Client: What surface of the target does my binder cover?

Consultant: Mainly a helical stretch of a putative nucleic acid-binding Zn-ribbon protein from Chryseobacterium, where hydrophobic and charged side chains mingle. Your 80-residue minibinder lays two helices against it. All structures and binding changes here are computed, not measured.

Client: The target sequence is: MKNHYFAGIFGVSLLFFSLNAKAQMQDVTAMTQQRDVLKLHTELMDRQISLEKEKQNNAKILGKTEGLNSQSERKTDKFSSSDPDSTAKDAKKTAKLLKQTESANRELDKSNNRIANIEGEIKKLQVKLEKLRYTVDIKEK

The starting binder, which is the current lead, is: NSDEILESLIEIKPQLKFIKRKFQMIKALKKIMAEDGDDEEIIEEIEEDLEEIEEALEKIEEVIEEAAEEIDDDDDDDDD

Structure prediction before any mutation:
């Protein structure tokens, strides 16, 4: 899935660069266009790497958060069944667990937001690269 | 899931190698065109962008090398 998009963008840049390299490298305007393709492609790779690293981080946070959510659910059910004296000591432990669970869910939300932002950046870069490919095709005919 | 992420990073490595070769070709051509003395402002702009691109490529290469080491399943980070 993501490999198909990544390979496709890379292929478009290669075609543009290879097809016109000899004639266009002697023209400053053509060199500027090839520099723009190179710059955009490099930025796209950087964003794709950042996305994969954040997905790895997200998977770790998700596993921790799911575990804490399950513990918090069980602890809350037991709390409502306990007697008053035992409940006071359990309430402190339960409050700590709920705080840890809340913190983990906040970190998961932050990670999800970072992923969405990076995906948006990638889409913008892909659109820019597609426009450059389309412009080259029109120039030849 | 973690295997897919590492596989994606390793697939980037051949593309990085190709992009680095194209970077060097543009850099060499820039040097030749700068010797002609024409279009100095545009050539200077290209040089600035090539410096930014070089820095980005170095960061990308460092990340890919780090990911290649992690394929040995030695990824116990500090959140344990």
């Amino acid at each position: 899935m993501k490999n198909h998009y990544f390979a496709g963008i890379f292929g478009v840049s290669l075609l543009f660069f290879s097809l016109n390299a000899k004639a266009q490298m002697q023209d400053v305007t053509a060199m500027t266009q090839q520099r723009d393709v190179l710059k955009l492609h490099t930025e796209l790779m950087d964003r794709q790497i950042s996305l994969e690293k954040e997905k790895q981080n997200n998977a770790k946070i998700l596993g921790k958060t799911e575990g804490l959510n399950s513990q918090s659910e069980r602890k809350t059910d037991k709390f409502s069944s306990s007697d008053p004296d035992s409940t006071a000591k359990d309430a402190k432990k339960t409050a700590k667990l709920l705080k840890q669970t809340e913190s983990a869910n906040r970190e998961l939300d932050k990670s999800n937001n970072r992923i969405a932002n990076i995906e948006g950046e990638i889409k913008k870069l892909q659109v820019k690269l597609e426009k450059l490919r389309y412009t080259v095709d029109i120039k030849e005919k | 899931n973690s295997d897919e992420i590492l596989e994606s990073l390793i697939e980037i490595k051949p593309q990085l190698k190709f992009i680095k070769r194209k970077f060097q070709m543009i850099k060499a051509l820039k040097k030749i065109m700068a010797e002609d003395g024409d279009d100095e402002e545009i050539i200077e702009e290209i040089e600035e962008d090539l410096e930014e691109i070089e820095e980005a490529l170095e960061k990308i290469e460092e990340v890919i090398e780090e990911a290649a080491e992690e394929i040995d399943d030695d990824d116990d980070d500090d959140d344990d």

Suppose the binder gets E to A at position 11, F to K at 18, I to M at 26 and L to K at 50. What happens to binding?

Consultant: Predicted binding decreases. Binder F18 originally rests on target L14, and I26 on target F17, Q34 and L38. The mutant cannot be placed reliably. Swapping hydrophobic residues for lysines may hurt, but no substitution is isolated.

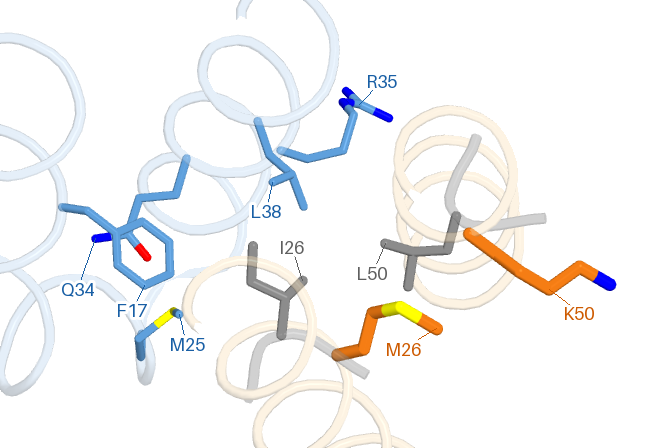
I to M at position 26 and L to K at 50, old side chains gray and new orange, with target F17, Q34 and L38 in blue. The close-ups each come from a single predicted structure, whose polar contacts are dashed; the text follows the consensus of the predictions, so the two can differ.

Client: How would I to V at position 53 fare against the current lead?

Consultant: Likely on par. Valine keeps isoleucine's contacts with target L38 and K39 and adds T42, so a smaller branched hydrophobic residue seems sufficient.

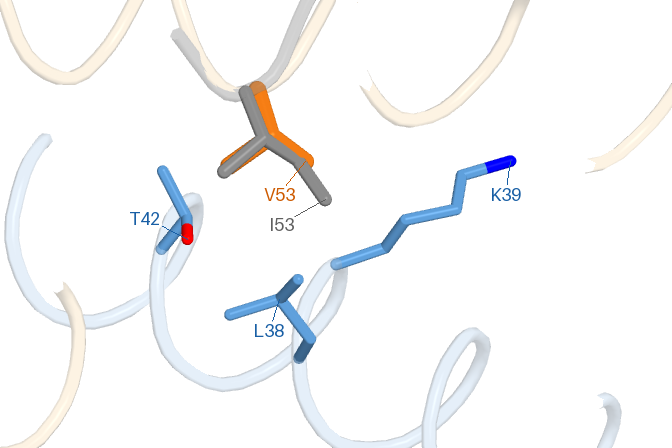
I to V at position 53, with target L38, K39 and T42.

Client: Do I to V at positions 5 and 12, I to F at 64 and D to N at 79 disrupt association?

Consultant: No, predicted association is about the same, though the mutant's placement is uncertain. In the current lead, I5 meets target E52, K55 and Q56, while I12 and I64 share target I49. All three stay hydrophobic, which may explain the tolerance.

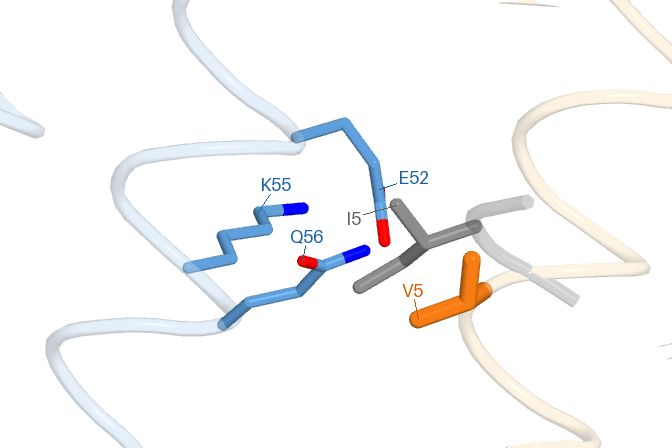
I to V at position 5, with target E52, K55 and Q56.

Client: Predict the consequence of E to D at position 45 for engagement.

Consultant: Probably no change, although the binder shifts. Both side chains offer a negative charge and only graze target R35.

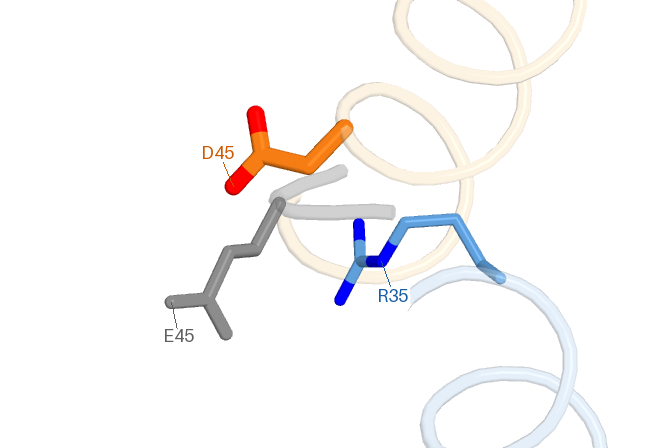
E to D at position 45, with target R35.

Client: What if we go with K to W at position 22, F to E at 23, M to F at 33 and I to L at 42?

Consultant: Modelled binding gets weaker, with no dependable structure. The original residues cover target F17, L38, V28 and M31. Glutamate seems a poor replacement for a ring against target L38, but any of the four could contribute.

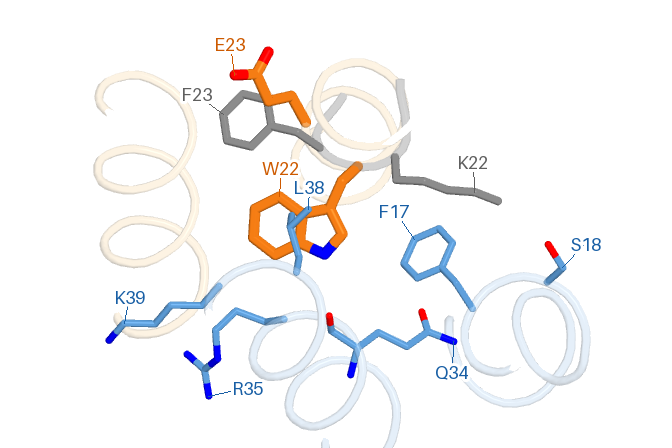
K to W at position 22 and F to E at 23, with target F17, R35 and L38.

Client: Say we introduce E to K at position 11, M to G at 25, I to Y at 53 and E to R at 66. What happens?

Consultant: Binding is predicted to decrease, and the new contacts are unclear. Of these, only I53 originally sits firmly on the target, at L38 and K39. Tyrosine might crowd that spot, or glycine might loosen the binder's first helix.

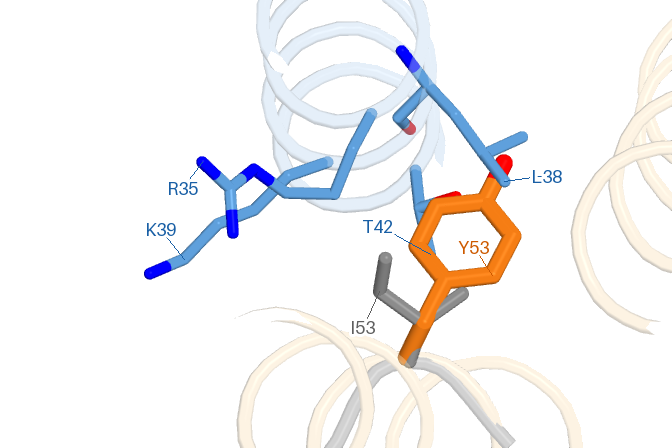
I to Y at position 53, with target R35, L38, K39 and T42.

Client: Were the binder to carry I to S at position 46, how would it fare?

Consultant: Likely level with the current lead. Isoleucine lies against target M31 and R35, whereas serine meets target V28 in a different binding arrangement. That leaves open whether serine suits the original site.

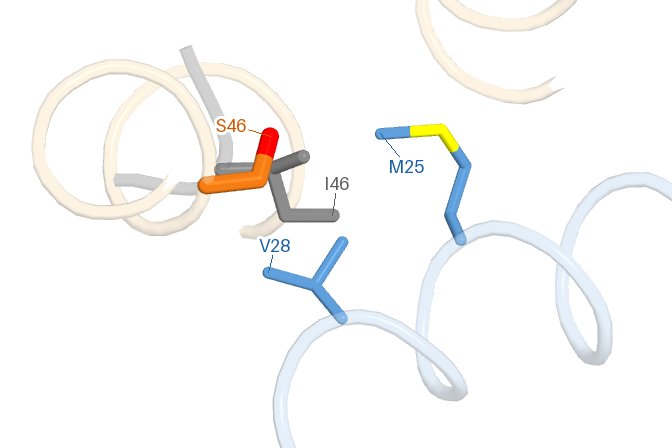
I to S at position 46, with target M25 and V28.

Client: Does A to L at position 67 disrupt association?

Consultant: No, predicted association is greatly promoted, and this mutant becomes the current lead. Alanine has no consistent contact, while leucine reaches target E52 and K53, plausibly covering the hydrocarbon stems of those charged side chains. Binder E66 also gains a salt bridge to target K53, and binder E70 a hydrogen bond to target Q56, though binder I60 leaves target I49.

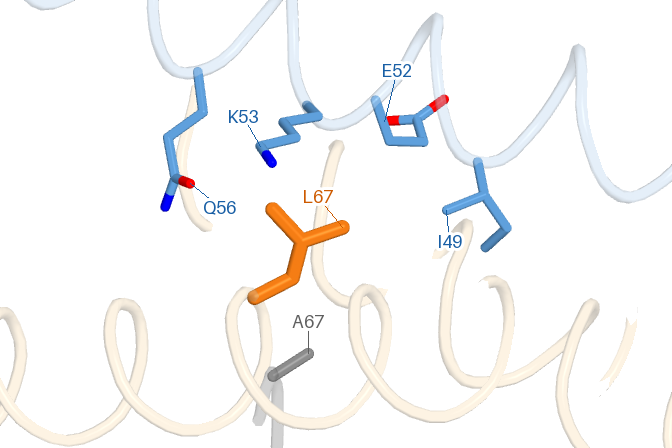
A to L at position 67, with target I49, E52, K53 and Q56.

Client: What do you predict for L to F at position 29, D to I at 38, I to V at 46 and V to E at 63?

Consultant: Probably stronger engagement, and all four join the current lead. Position 29 moves from target M25 to M31, and 38 begins to brush target Q24 and V28. V46 retains target M31 and R35. E63 retains target I49 but sits near the like charge of target D46. Extra hydrophobic cover may help, though no single substitution earns the credit.

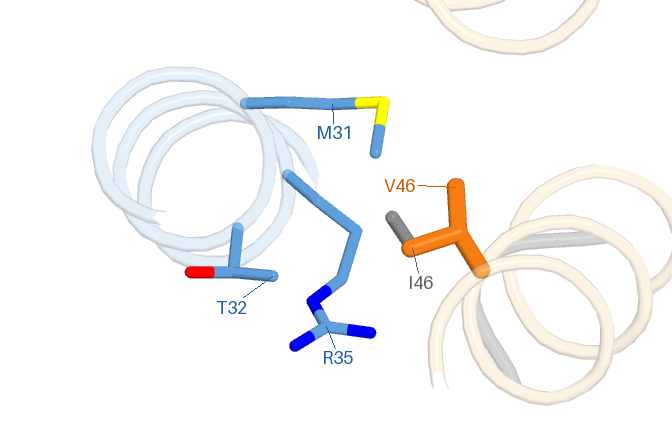
I to V at position 46, with target M31, T32 and R35.

Client: What happens with N to S at position 1, L to F at 16, M to K at 33 and I to A at 60?

Consultant: Predicted binding is roughly unchanged. The binder shifts, and position 16 trades target M45 for L38. Position 33 lets go of target D27, V28 and M31, while 60 keeps target M45 but loses D46 and I49. New contacts from binder I5 and S8 may compensate.

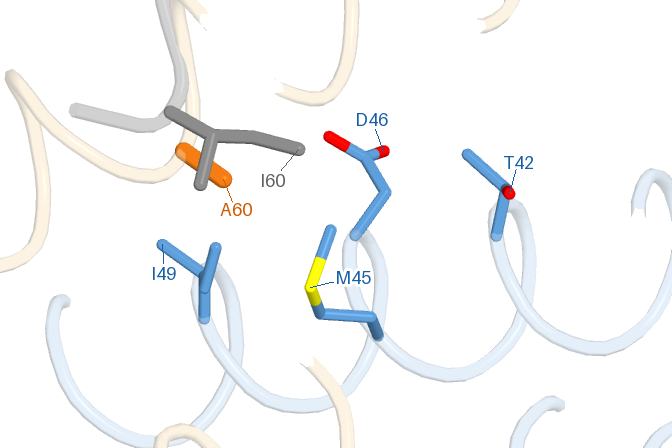
I to A at position 60, with target M45, D46 and I49.

Client: Suppose we introduce S to Y at position 8, I to Q at 53, I to K at 64 and L to W at 67. What follows?

Consultant: Expected binding decreases sharply, and no trustworthy arrangement emerges. In the current lead, S8 hydrogen-bonds to target E52, which L67 also covers, so two large rings might crowd it. Meanwhile, polar side chains replace the isoleucines against target L38 and I49. These effects cannot be separated.

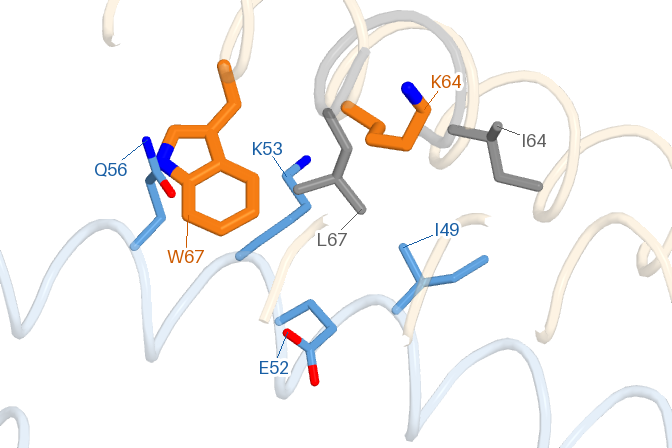
L to W at position 67 and I to K at 64, with target I49, E52, K53 and Q56.

Client: How would I to L at position 5 compare with the current lead?

Consultant: Likely on par. Either isomer leans on target Q56. Salt bridges appear from binder E45 and E63 to target R35 and K53, without a clear predicted benefit.

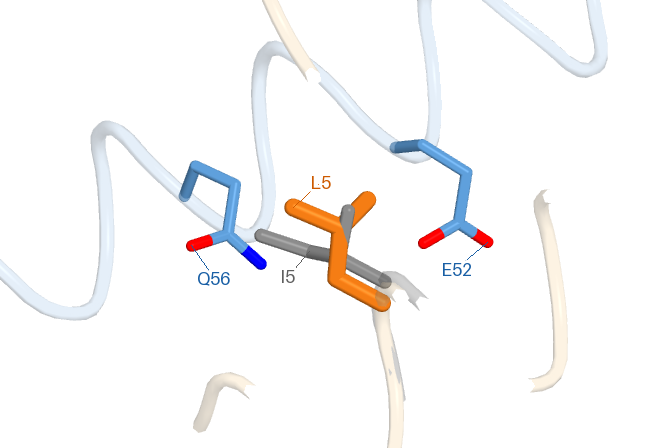
I to L at position 5, with target E52 and Q56.

Client: Does I to P at position 38 disrupt association?

Consultant: Yes, in the prediction. This loop residue loses its light contact with target Q24 and V28, the binder shifts, and its distant S8 loses the hydrogen bond to target E52. Proline's restricted backbone may reshape the loop between the helices.

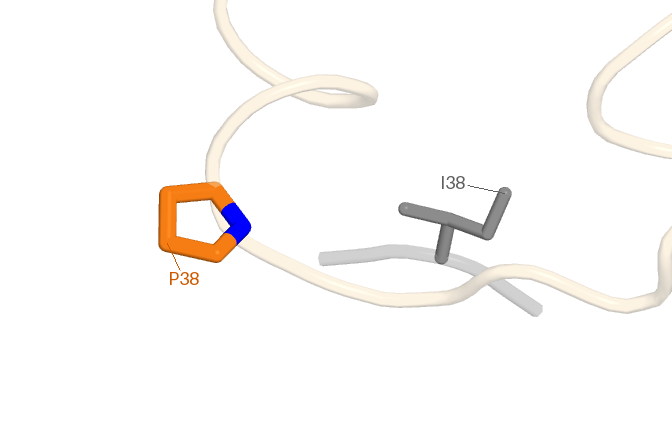
I to P at position 38, with no target residue near enough to draw.

Client: Predict the effect of I to R at position 5, F to L at 29, K to R at 30 and I to A at 60.

Consultant: Probably no change in engagement. Position 5 still meets target Q56, and 29 and 30 stay by target M31. Alanine at 60 only skims target M45 and I49, again suggesting that isoleucine's bulk is dispensable in some combinations.

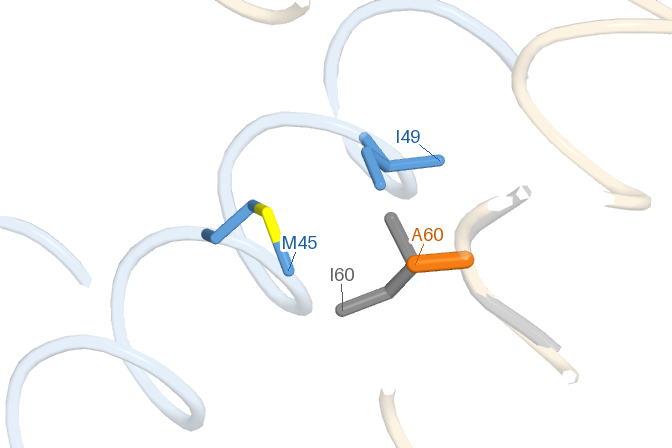
I to A at position 60, with target M45 and I49.

Client: What if we go with E to R at position 45?

Consultant: Modelled binding gets weaker. Both residues make only glancing contact with target R35, so packing explains little. Since aspartate is tolerated here earlier, repulsion between the two arginines is a reasonable inference.

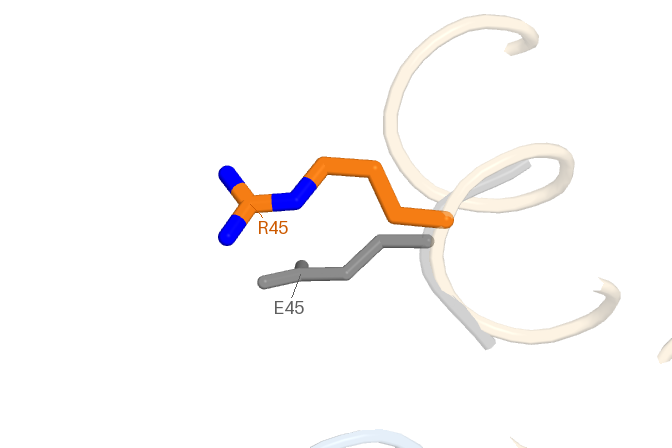
E to R at position 45, with no target residue within drawing range.

Client: And if we introduce I to S at position 43?

Consultant: Predicted binding decreases. A faint contact with target M31 disappears, and binder Q15 moves from target M45 to F10 and L14. The direct loss is small, so perhaps isoleucine also supports the binder's own fold.

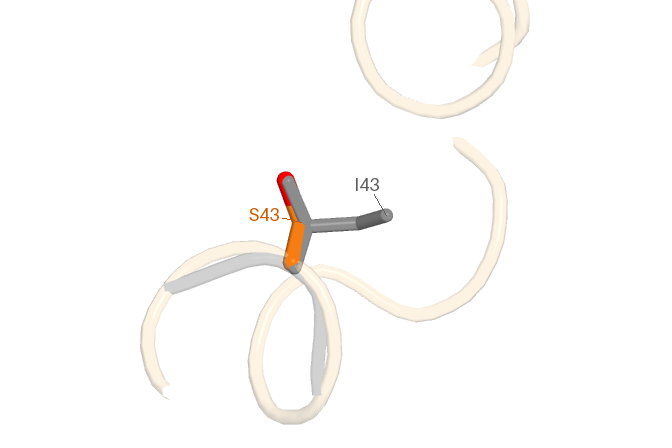
I to S at position 43, with no target residue close enough to show.

Client: Were the binder to carry L to Y at position 16, how would it fare?

Consultant: Likely about as well as the current lead. Both side chains rest against target M45, and the ring brings no evident advantage.

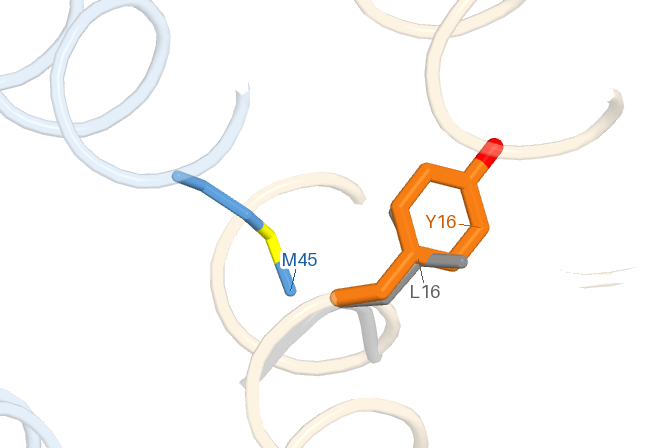
L to Y at position 16, with target M45.

Client: Does L to Y at position 16 disrupt association alongside I to V at 19 and I to L at 26 and 42?

Consultant: No, predicted association is promoted, and all four are kept. Y16 now just grazes target M45, while V19 retains target L38, H41 and M45. L26 keeps target Q34 and exchanges L38 for R35, and L42 adds target M31 to V28. Binder E4 gains a salt bridge to target K55, despite nearing target E52. Tyrosine alone changes little, so the gain presumably involves the other substitutions or their combination.

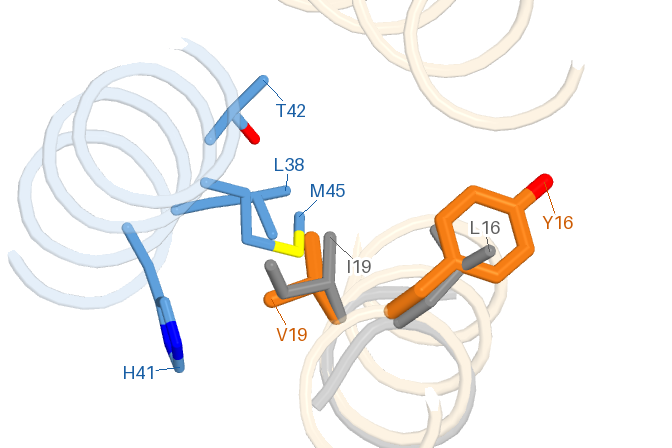
I to V at position 19 and L to Y at 16, with target L38, H41, T42 and M45.

Client: Which design is best overall?

Consultant: That mutant, which is predicted to bind far better than the start. It carries Y16, V19, L26, F29, I38, L42, V46, E63 and L67: NSDEILESLIEIKPQYKFVKRKFQMLKAFKKIMAEDGIDEELIEEVEEDLEEIEEALEKIEEEIEELAEEIDDDDDDDDD

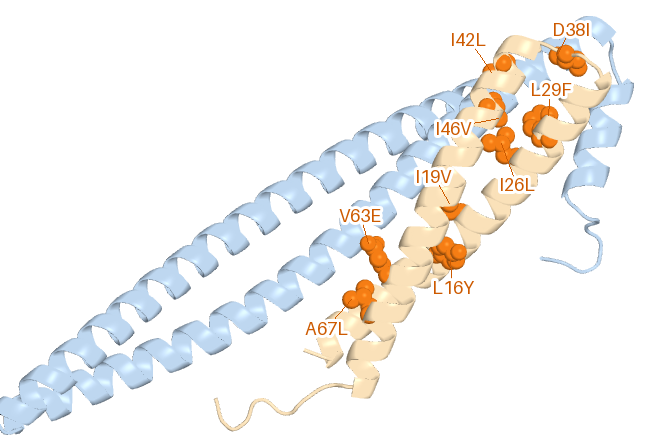
The final complex, target pale blue and binder pale orange, with side chains that differ from the start as orange spheres.

Client: So what does this target want from a binder?

Consultant: The predictions favor a long hydrophobic strip edged with complementary charges. The clearest single gain is leucine at binder position 67, against target E52. At the other end, binder F29, M33, L42, I43 and V46 surround target M31. Between them, binder V19, F23 and I53 cover target L38, and binder I12 and I60 cover target I49.

Acidic side chains suit the edges: binder E45 and D49 pair with target R35, binder E63 and E66 with target K53, and binder E4 with target K55. Polar S8 and Q15 on the binder add hydrogen bonds. Many of these roles rest on modelled contacts alone, and binder positions 5, 16 and 60 show some latitude.

The predictions argue against arginine at binder position 45, proline at 38 and serine at 43. More tentatively, because those substitutions come in groups, they disfavor large rings at 8 and 67 and polar or charged residues at 23, 53 and 64.